Editing a helical minibinder against a Fido domain protein

The site on this Fido domain-containing protein from Burkholderiales mixes nonpolar helical surface with glutamates and arginines. A binder has to cover the greasy side chains without cutting those charges off from water or a partner. All structures and outcomes here are computed predictions, and none comes from an experiment.

Target sequence: MNLFCVEPDALLLLHEESLGEQGANSGPCDDALLEAALSHPLHLAVARPVDIADVAAAYACGILRYRPFAVGNERVALLAMGLFLYLNDWRLEAPPQEAADVIWQTSAAILDEPGLANWVRSYL

Starting binder: MSEEEFEKILEEFEEKYGDLEEFLKAIEELAKYSDDPKIDILIAVRLMKFQDELFEKVIKKAGIKR

The two are predicted to dock like this:
Amino acid sequence: MNLFCVEPDALLLLHEESLGEQGANSGPCDDALLEAALSHPLHLAVARPVDIADVAAAYACGILRYRPFAVGNERVALLAMGLFLYLNDWRLEAPPQEAADVIWQTSAAILDEPGLANWVRSYL
Amino acid sequence: MSEEEFEKILEEFEEKYGDLEEFLKAIEELAKYSDDPKIDILIAVRLMKFQDELFEKVIKKAGIKR
């Protein structure tokens, strides 16, 4: 499976655009934590057979673990999953309440990465 | 403002505003930069209603070729 990856510049732009005019004032991103967050889905994809839902969940979990942004890490975690899927010709269309619950549960370490991947898979 | 009240306002803005820029402008006056992950998540799930516009804007600015 050939997948388009979310590159660091795209993630930075996603964060900025999701904050609107306030994005310019959100403060600097930690570049080292950004690289760490984005290395996780890349390492997963080369380490073992995975599907697109596994990789989408890895983007969210990498961001939530390393928290490269001063504000908006939970926002970008959800949106990065969406952007990754969108780049690969999928649209994440889930009820807002379910999406909020799974991101919160993942951020709080209640839902693990395979659980988030299963949720994504159920909406593809 | 409570999370429930904030969520209702976001829902109303989502239905009222037809594009991403208008939606973001509307919530800017109501929401400040926040460390509160629940507020952040509530905004994010409503932004997904505008995902085509948001993602195409990022794709264009990043120079991504598909």

The 66-residue binder lies against the site mainly through its third helix. Each trial edits the incumbent, the best design so far, and edits carry forward only where stated.

1. With lysine in place of Pro37, the predicted affinity does not move. The proline grazes target Glu74 and Trp104, whereas lysine rests against both but approaches the positive target Arg67. Packing and repulsion may cancel.

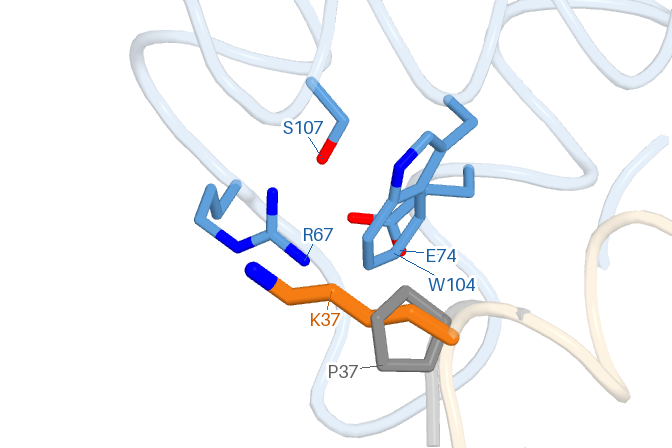
Lysine (new, orange) in place of Pro37 (old, gray), with target Arg67, Glu74, Trp104 and Ser107 (blue). Here and below, any dashes link polar atoms that lie close in one sampled model; some don't hold up in repeat predictions, and the text doesn't count them.

2. Tyrosine in place of Arg46 appears to improve modelled binding. Both side chains lie against target Pro96, but an aromatic face probably suits the proline ring better than a flexible, charged chain does. This variant becomes the incumbent.

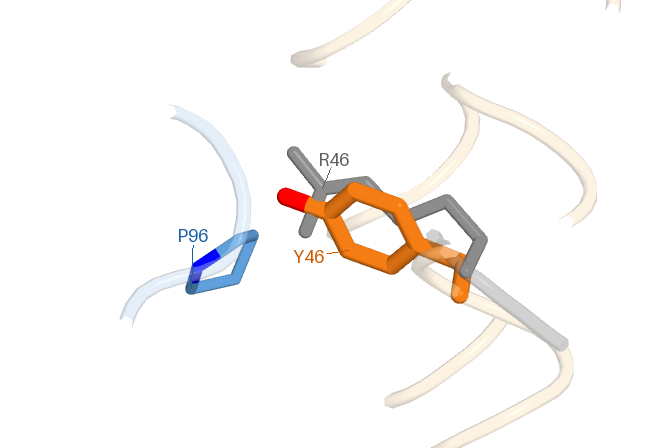
Tyrosine in place of Arg46, with target Pro96.

3. The variant with tyrosine in place of Leu47 is predicted to perform worse than the incumbent. Leucine meets target Ser18 and Leu79, while tyrosine keeps only Ser18, and binder Val45 loses target Leu78. The ring may be too bulky to seat here.

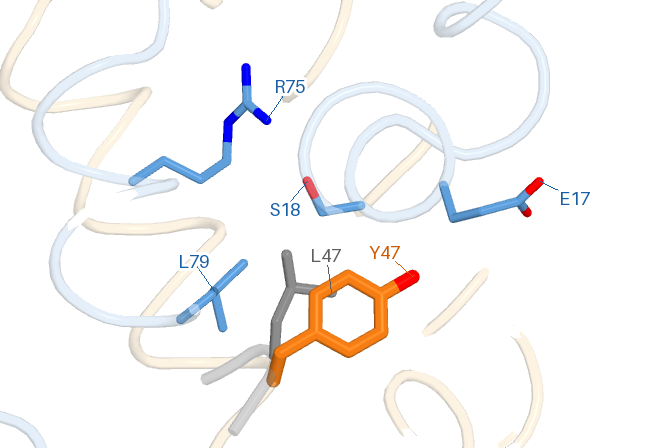
Tyrosine in place of Leu47, with target Glu17, Ser18, Arg75 and Leu79.

4. With arginine in place of Lys38, tyrosine in place of Ile41, tryptophan in place of Met48 and serine in place of Ile59, computed affinity moves downward. Both new aromatics form hydrogen bonds, but the binder shifts. Arginine loses target Trp104, serine only skims target Tyr86 and Leu87, and binder Asp40 loses contacts with target Arg75. No single edit can be blamed.

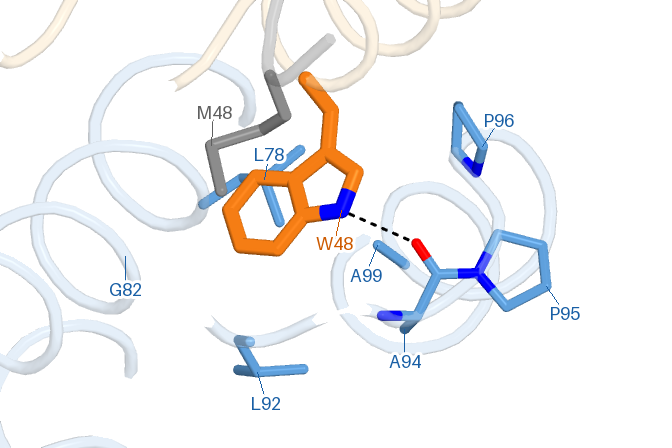
Tryptophan in place of Met48, with target Leu78, Gly82, Leu92, Ala94, Pro96 and Ala99.

5. Arginine in place of Glu28 appears to have no effect on predicted binding. It removes a negative charge near target Glu21 and reaches target Leu19, while binder Ile43 loses its packing against target Arg75, perhaps an even trade.

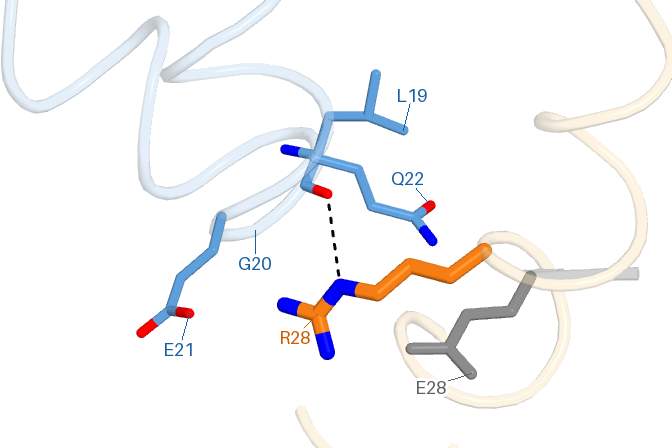
Arginine in place of Glu28, with target Leu19, Gly20, Glu21 and Gln22.

6. The variant with aspartate in place of Arg66 is expected to bind less well than the incumbent. Arginine brushes target Phe4, Tyr86 and Leu87. Aspartate makes no lasting contact, and binder Ile64 leaves target Leu87, suggesting that a short acid loosens the tail.

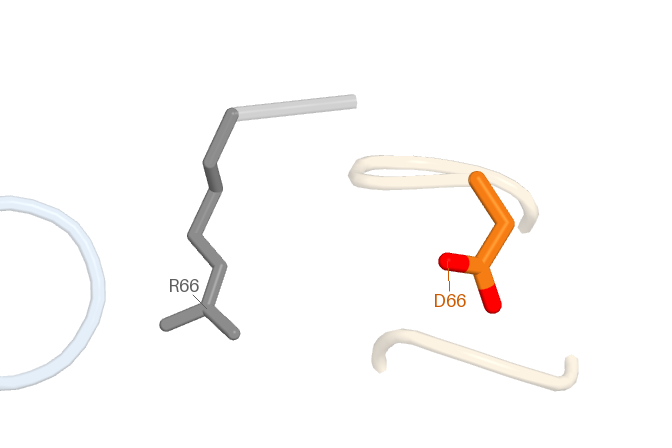
Aspartate in place of Arg66, with the old binder overlaid on the new pose.

7. With isoleucine in place of Phe55, predicted affinity falls sharply. The ring spans target Leu14, Gly82, Leu83 and Tyr86, and isoleucine reaches only the last two. Glycine's lack of a side chain probably leaves a hollow that the ring fills and a shorter, branched group cannot.

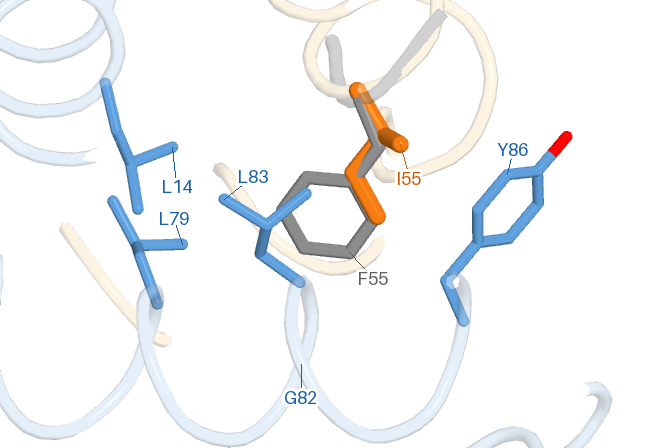
Isoleucine in place of Phe55, with target Leu14, Leu79, Gly82, Leu83 and Tyr86.

8. Alanine in place of Glu7, valine in place of Glu14, arginine in place of Glu28 and alanine in place of Val45 together appear to improve computed binding. Binder Ala7 settles against target Gln97, Val14 stays off the interface, and Arg28 removes the like charge near target Glu21. Binder Ala45 gives up target Leu78, Ala99 and Ala100 but keeps Pro96, which binder Lys49 now also meets. Arg28 was neutral alone, and the credit cannot be assigned. All four edits enter the incumbent.

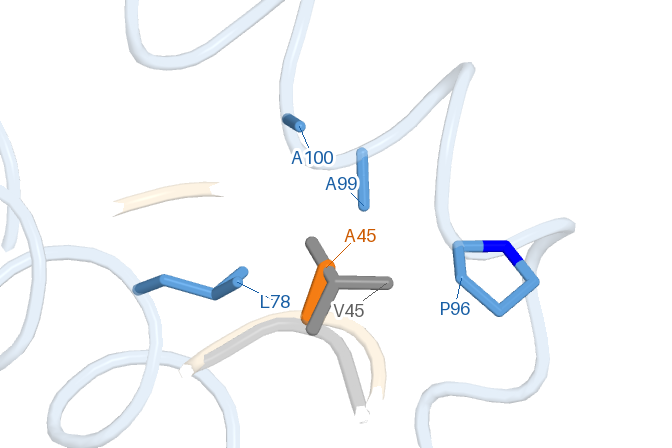
Alanine in place of Val45, with target Leu78, Pro96, Ala99 and Ala100.

9. The variant with lysine in place of Phe50 is predicted to perform on par with the incumbent. Neither side chain holds a target contact, which likely explains why so large a chemical change is tolerated.

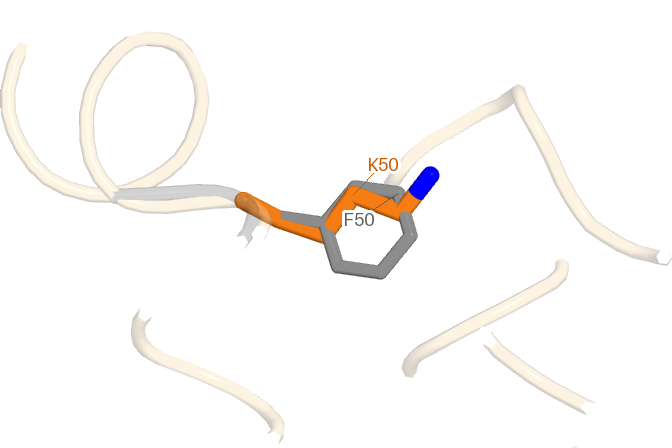
Lysine in place of Phe50.

10. With phenylalanine in place of Ile43, modelled affinity moves upward. Isoleucine only grazes target Arg75, whereas the ring lies against target Leu19. Covering that leucine plausibly outweighs the packing lost by binder Leu54, Ala62 and Ile64. The edit joins the incumbent.

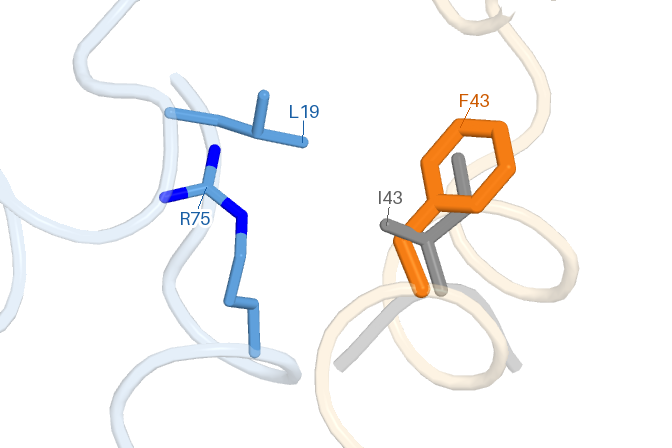
Phenylalanine in place of Ile43, with target Leu19 and Arg75.

11. Aspartate in place of Gln51 appears to impair predicted binding severely. Glutamine lies along target Arg91 and hydrogen-bonds to the backbone of target Leu92. Aspartate does neither, despite its complementary charge to arginine, probably because it is shorter and lacks the amide's hydrogen-bond donor.

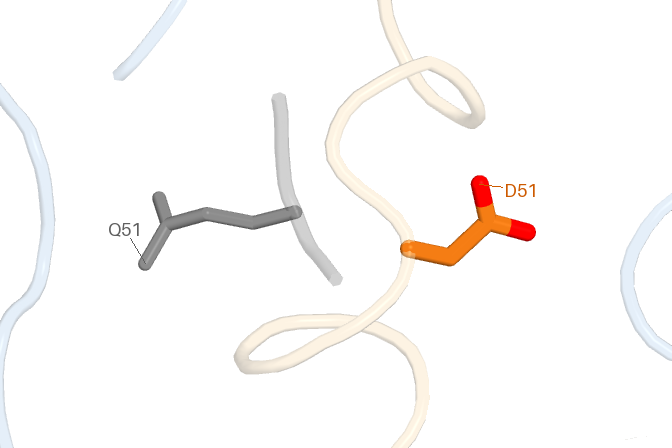
Aspartate in place of Gln51, with the old binder overlaid on the new pose.

12. The variant with valine in place of Leu54, aspartate in place of Glu56, glutamine in place of Lys65 and leucine in place of Arg66 is predicted to match the incumbent. Valine gives up only marginal contacts, aspartate keeps the hydrogen bond to target Tyr86, and glutamine still brushes target Phe4. Leucine retains target Phe4 and adds Leu87, so little is lost at these positions.

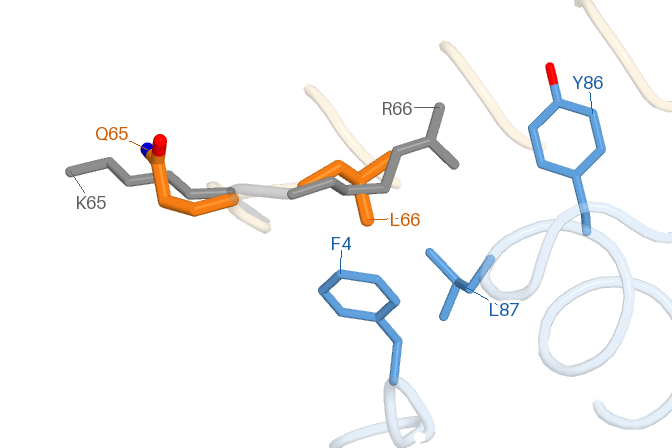
Leucine in place of Arg66 and glutamine in place of Lys65, with target Phe4, Tyr86 and Leu87.

13. With methionine in place of Ile41, valine in place of Leu42, aspartate in place of Glu56 and arginine in place of Lys61, computed affinity drops steeply. Methionine trades target Trp104 for Leu78, valine largely withdraws from target Gln97 and Ala100, and binder Ile27 and Phe43 lose target Leu19. Aspartate keeps its hydrogen bond, and arginine adds a salt bridge to target Glu16. Lost packing may dominate, though no edit is isolated.

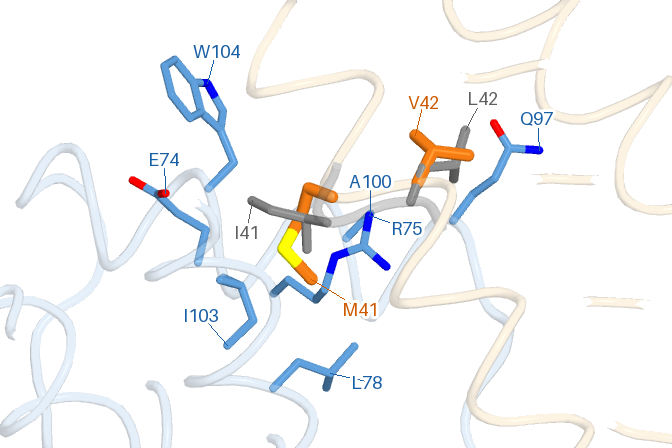
Methionine in place of Ile41 and valine in place of Leu42, with target Glu74, Leu78, Gln97, Ala100, Ile103 and Trp104.

14. Alanine in place of Arg66 appears to impair modelled binding. In this incumbent the arginine rests on target Phe4, while alanine just skims target Phe4 and Leu87. A methyl group presumably lacks the reach.

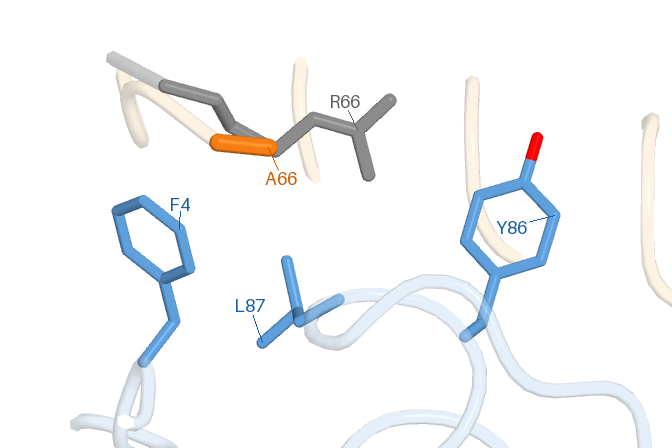
Alanine in place of Arg66, with target Phe4, Tyr86 and Leu87.

15. The variant with lysine in place of Ile27 is expected to perform worse than the incumbent. Lysine gains a hydrogen bond to the backbone of target Ser18, but both it and binder Phe43 come away from target Leu19. The polar bond seems a poor exchange for that nonpolar cluster.

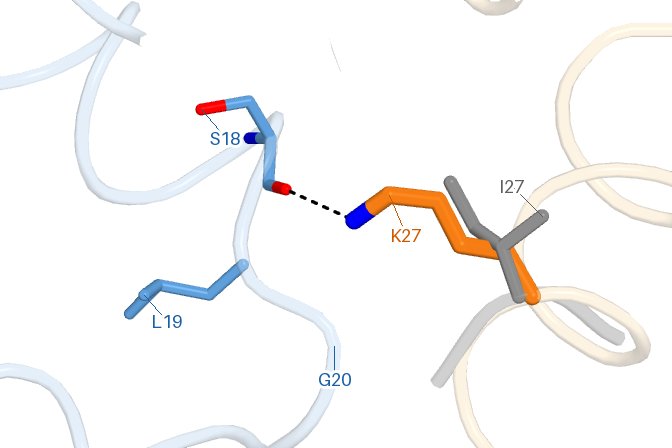
Lysine in place of Ile27, with target Ser18, Leu19 and Gly20.

16. With isoleucine in place of Asp19, glutamate in place of Arg28, valine in place of Ala45 and isoleucine in place of Arg66, predicted affinity moves downward. Binder Ile19 stays off the target, Val45 regains its broader packing, and Ile66 adds target Leu87. However, binder Glu28 again sits near target Glu21, and packing against target Gln97 and Leu19 is reduced. Any of these costs could contribute.

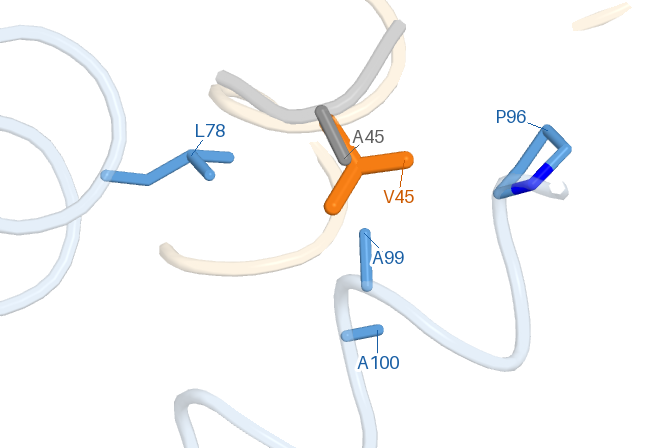
Valine in place of Ala45, with target Leu78, Pro96, Ala99 and Ala100.

17. Serine in place of Glu4, tryptophan in place of Phe43 and methionine in place of both Ile59 and Ala62 appear to impair computed binding greatly. Serine drops a faint contact with target Gln97, and tryptophan exchanges target Leu19 for a hydrogen bond to the Ser18 backbone. Binder Met59 and Glu56 both lose target Tyr86. Binder Met62 gains several neighbours, including target Ala10 and Leu13, apparently without offsetting the combined losses.

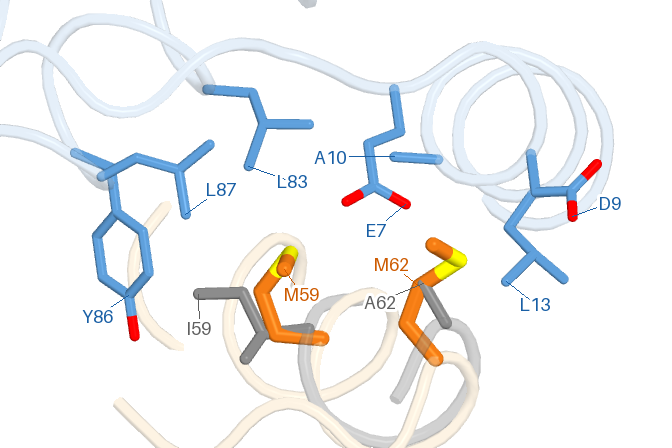
Methionine in place of Ile59 and Ala62, with target Ala10, Leu13, Leu83, Tyr86 and Leu87.

18. The variant with glutamate in place of Ile41 is predicted to perform far worse than the incumbent. Isoleucine nestles among target Glu74, Ala100, Ile103 and Trp104. With glutamate the binder shifts, leaving this side chain against target Pro96 and Gln97. Burying an acid in a mostly nonpolar pocket beside another acid is probably too costly.

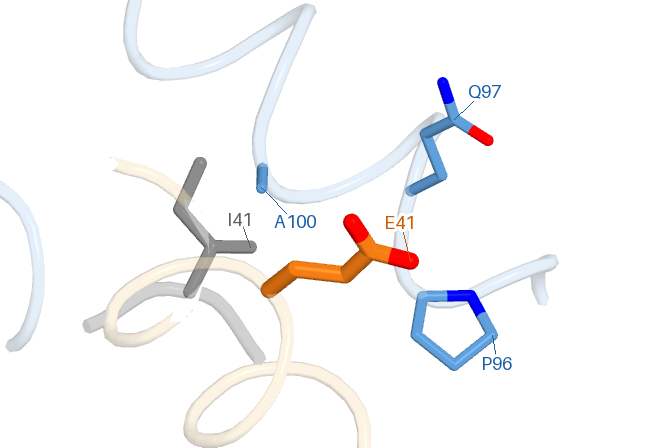
Glutamate in place of Ile41, with target Pro96, Gln97 and Ala100 and the old binder overlaid on the new pose.

19. With valine in place of Arg28, isoleucine in place of Leu42, arginine in place of Lys61 and isoleucine in place of Arg66, modelled affinity declines. Valine meets target Gln22, arginine adds a salt bridge to target Glu16, and binder Ile66 adds target Leu87. Binder Ile42 largely loses target Gln97 and Ala100, as valine did in trial 13, which makes it a suspect without proving the case.

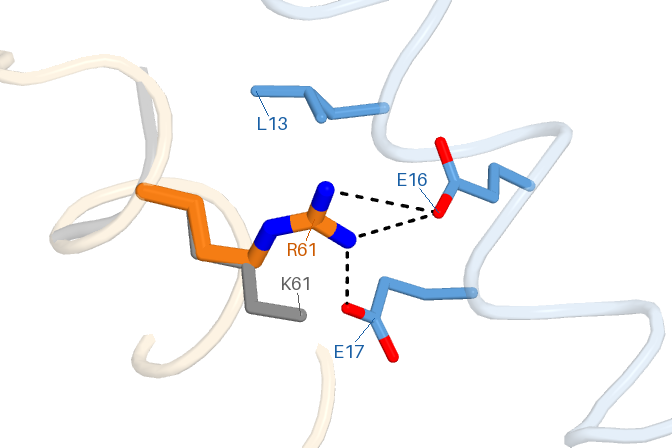
Arginine in place of Lys61, with target Leu13, Glu16 and Glu17.

The best design is the incumbent from trial 10, predicted to bind far better than the start. It carries Ala7, Val14, Arg28, Phe43, Ala45 and Tyr46.

Final binder: MSEEEFAKILEEFVEKYGDLEEFLKAIRELAKYSDDPKIDILFAAYLMKFQDELFEKVIKKAGIKR

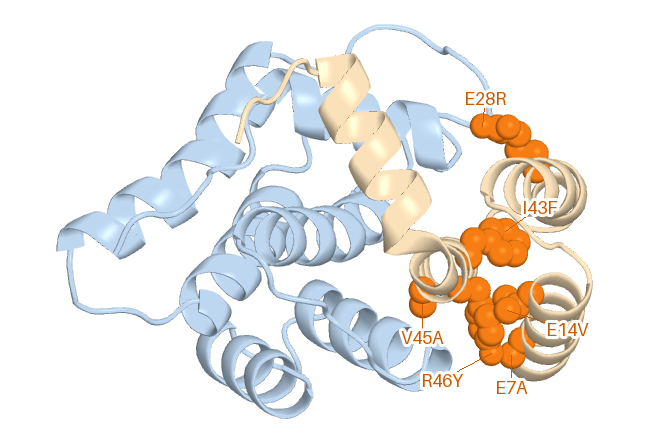
The final complex, with the target pale blue, the binder pale orange and side chains that differ from the start as orange spheres.

The predictions favor three anchors on the binder's third helix: a nonpolar Ile41 in the pocket by target Ile103 and Trp104, the Gln51 amide at the backbone of target Leu92, and the Phe55 ring over target Gly82. Around them, they favor binder Tyr46 against target Pro96, binder Phe43 and Ile27 covering target Leu19, a leucine at position 47, and a side chain at 66 long enough to reach target Phe4. Binder Asp40 and Asp52 pair with target Arg75 and Arg91, and binder Lys57 and Lys61 with target Glu17, though no trial tests these bridges alone. Binder positions 28, 37 and 50 tolerate the positive residues tried.

The predictions disfavor acids at binder positions 41, 51 and 66, lysine at 27, tyrosine at 47, isoleucine at 55 and alanine at 66. Variants that gain a hydrogen bond or salt bridge while surrendering established nonpolar packing repeatedly fare worse.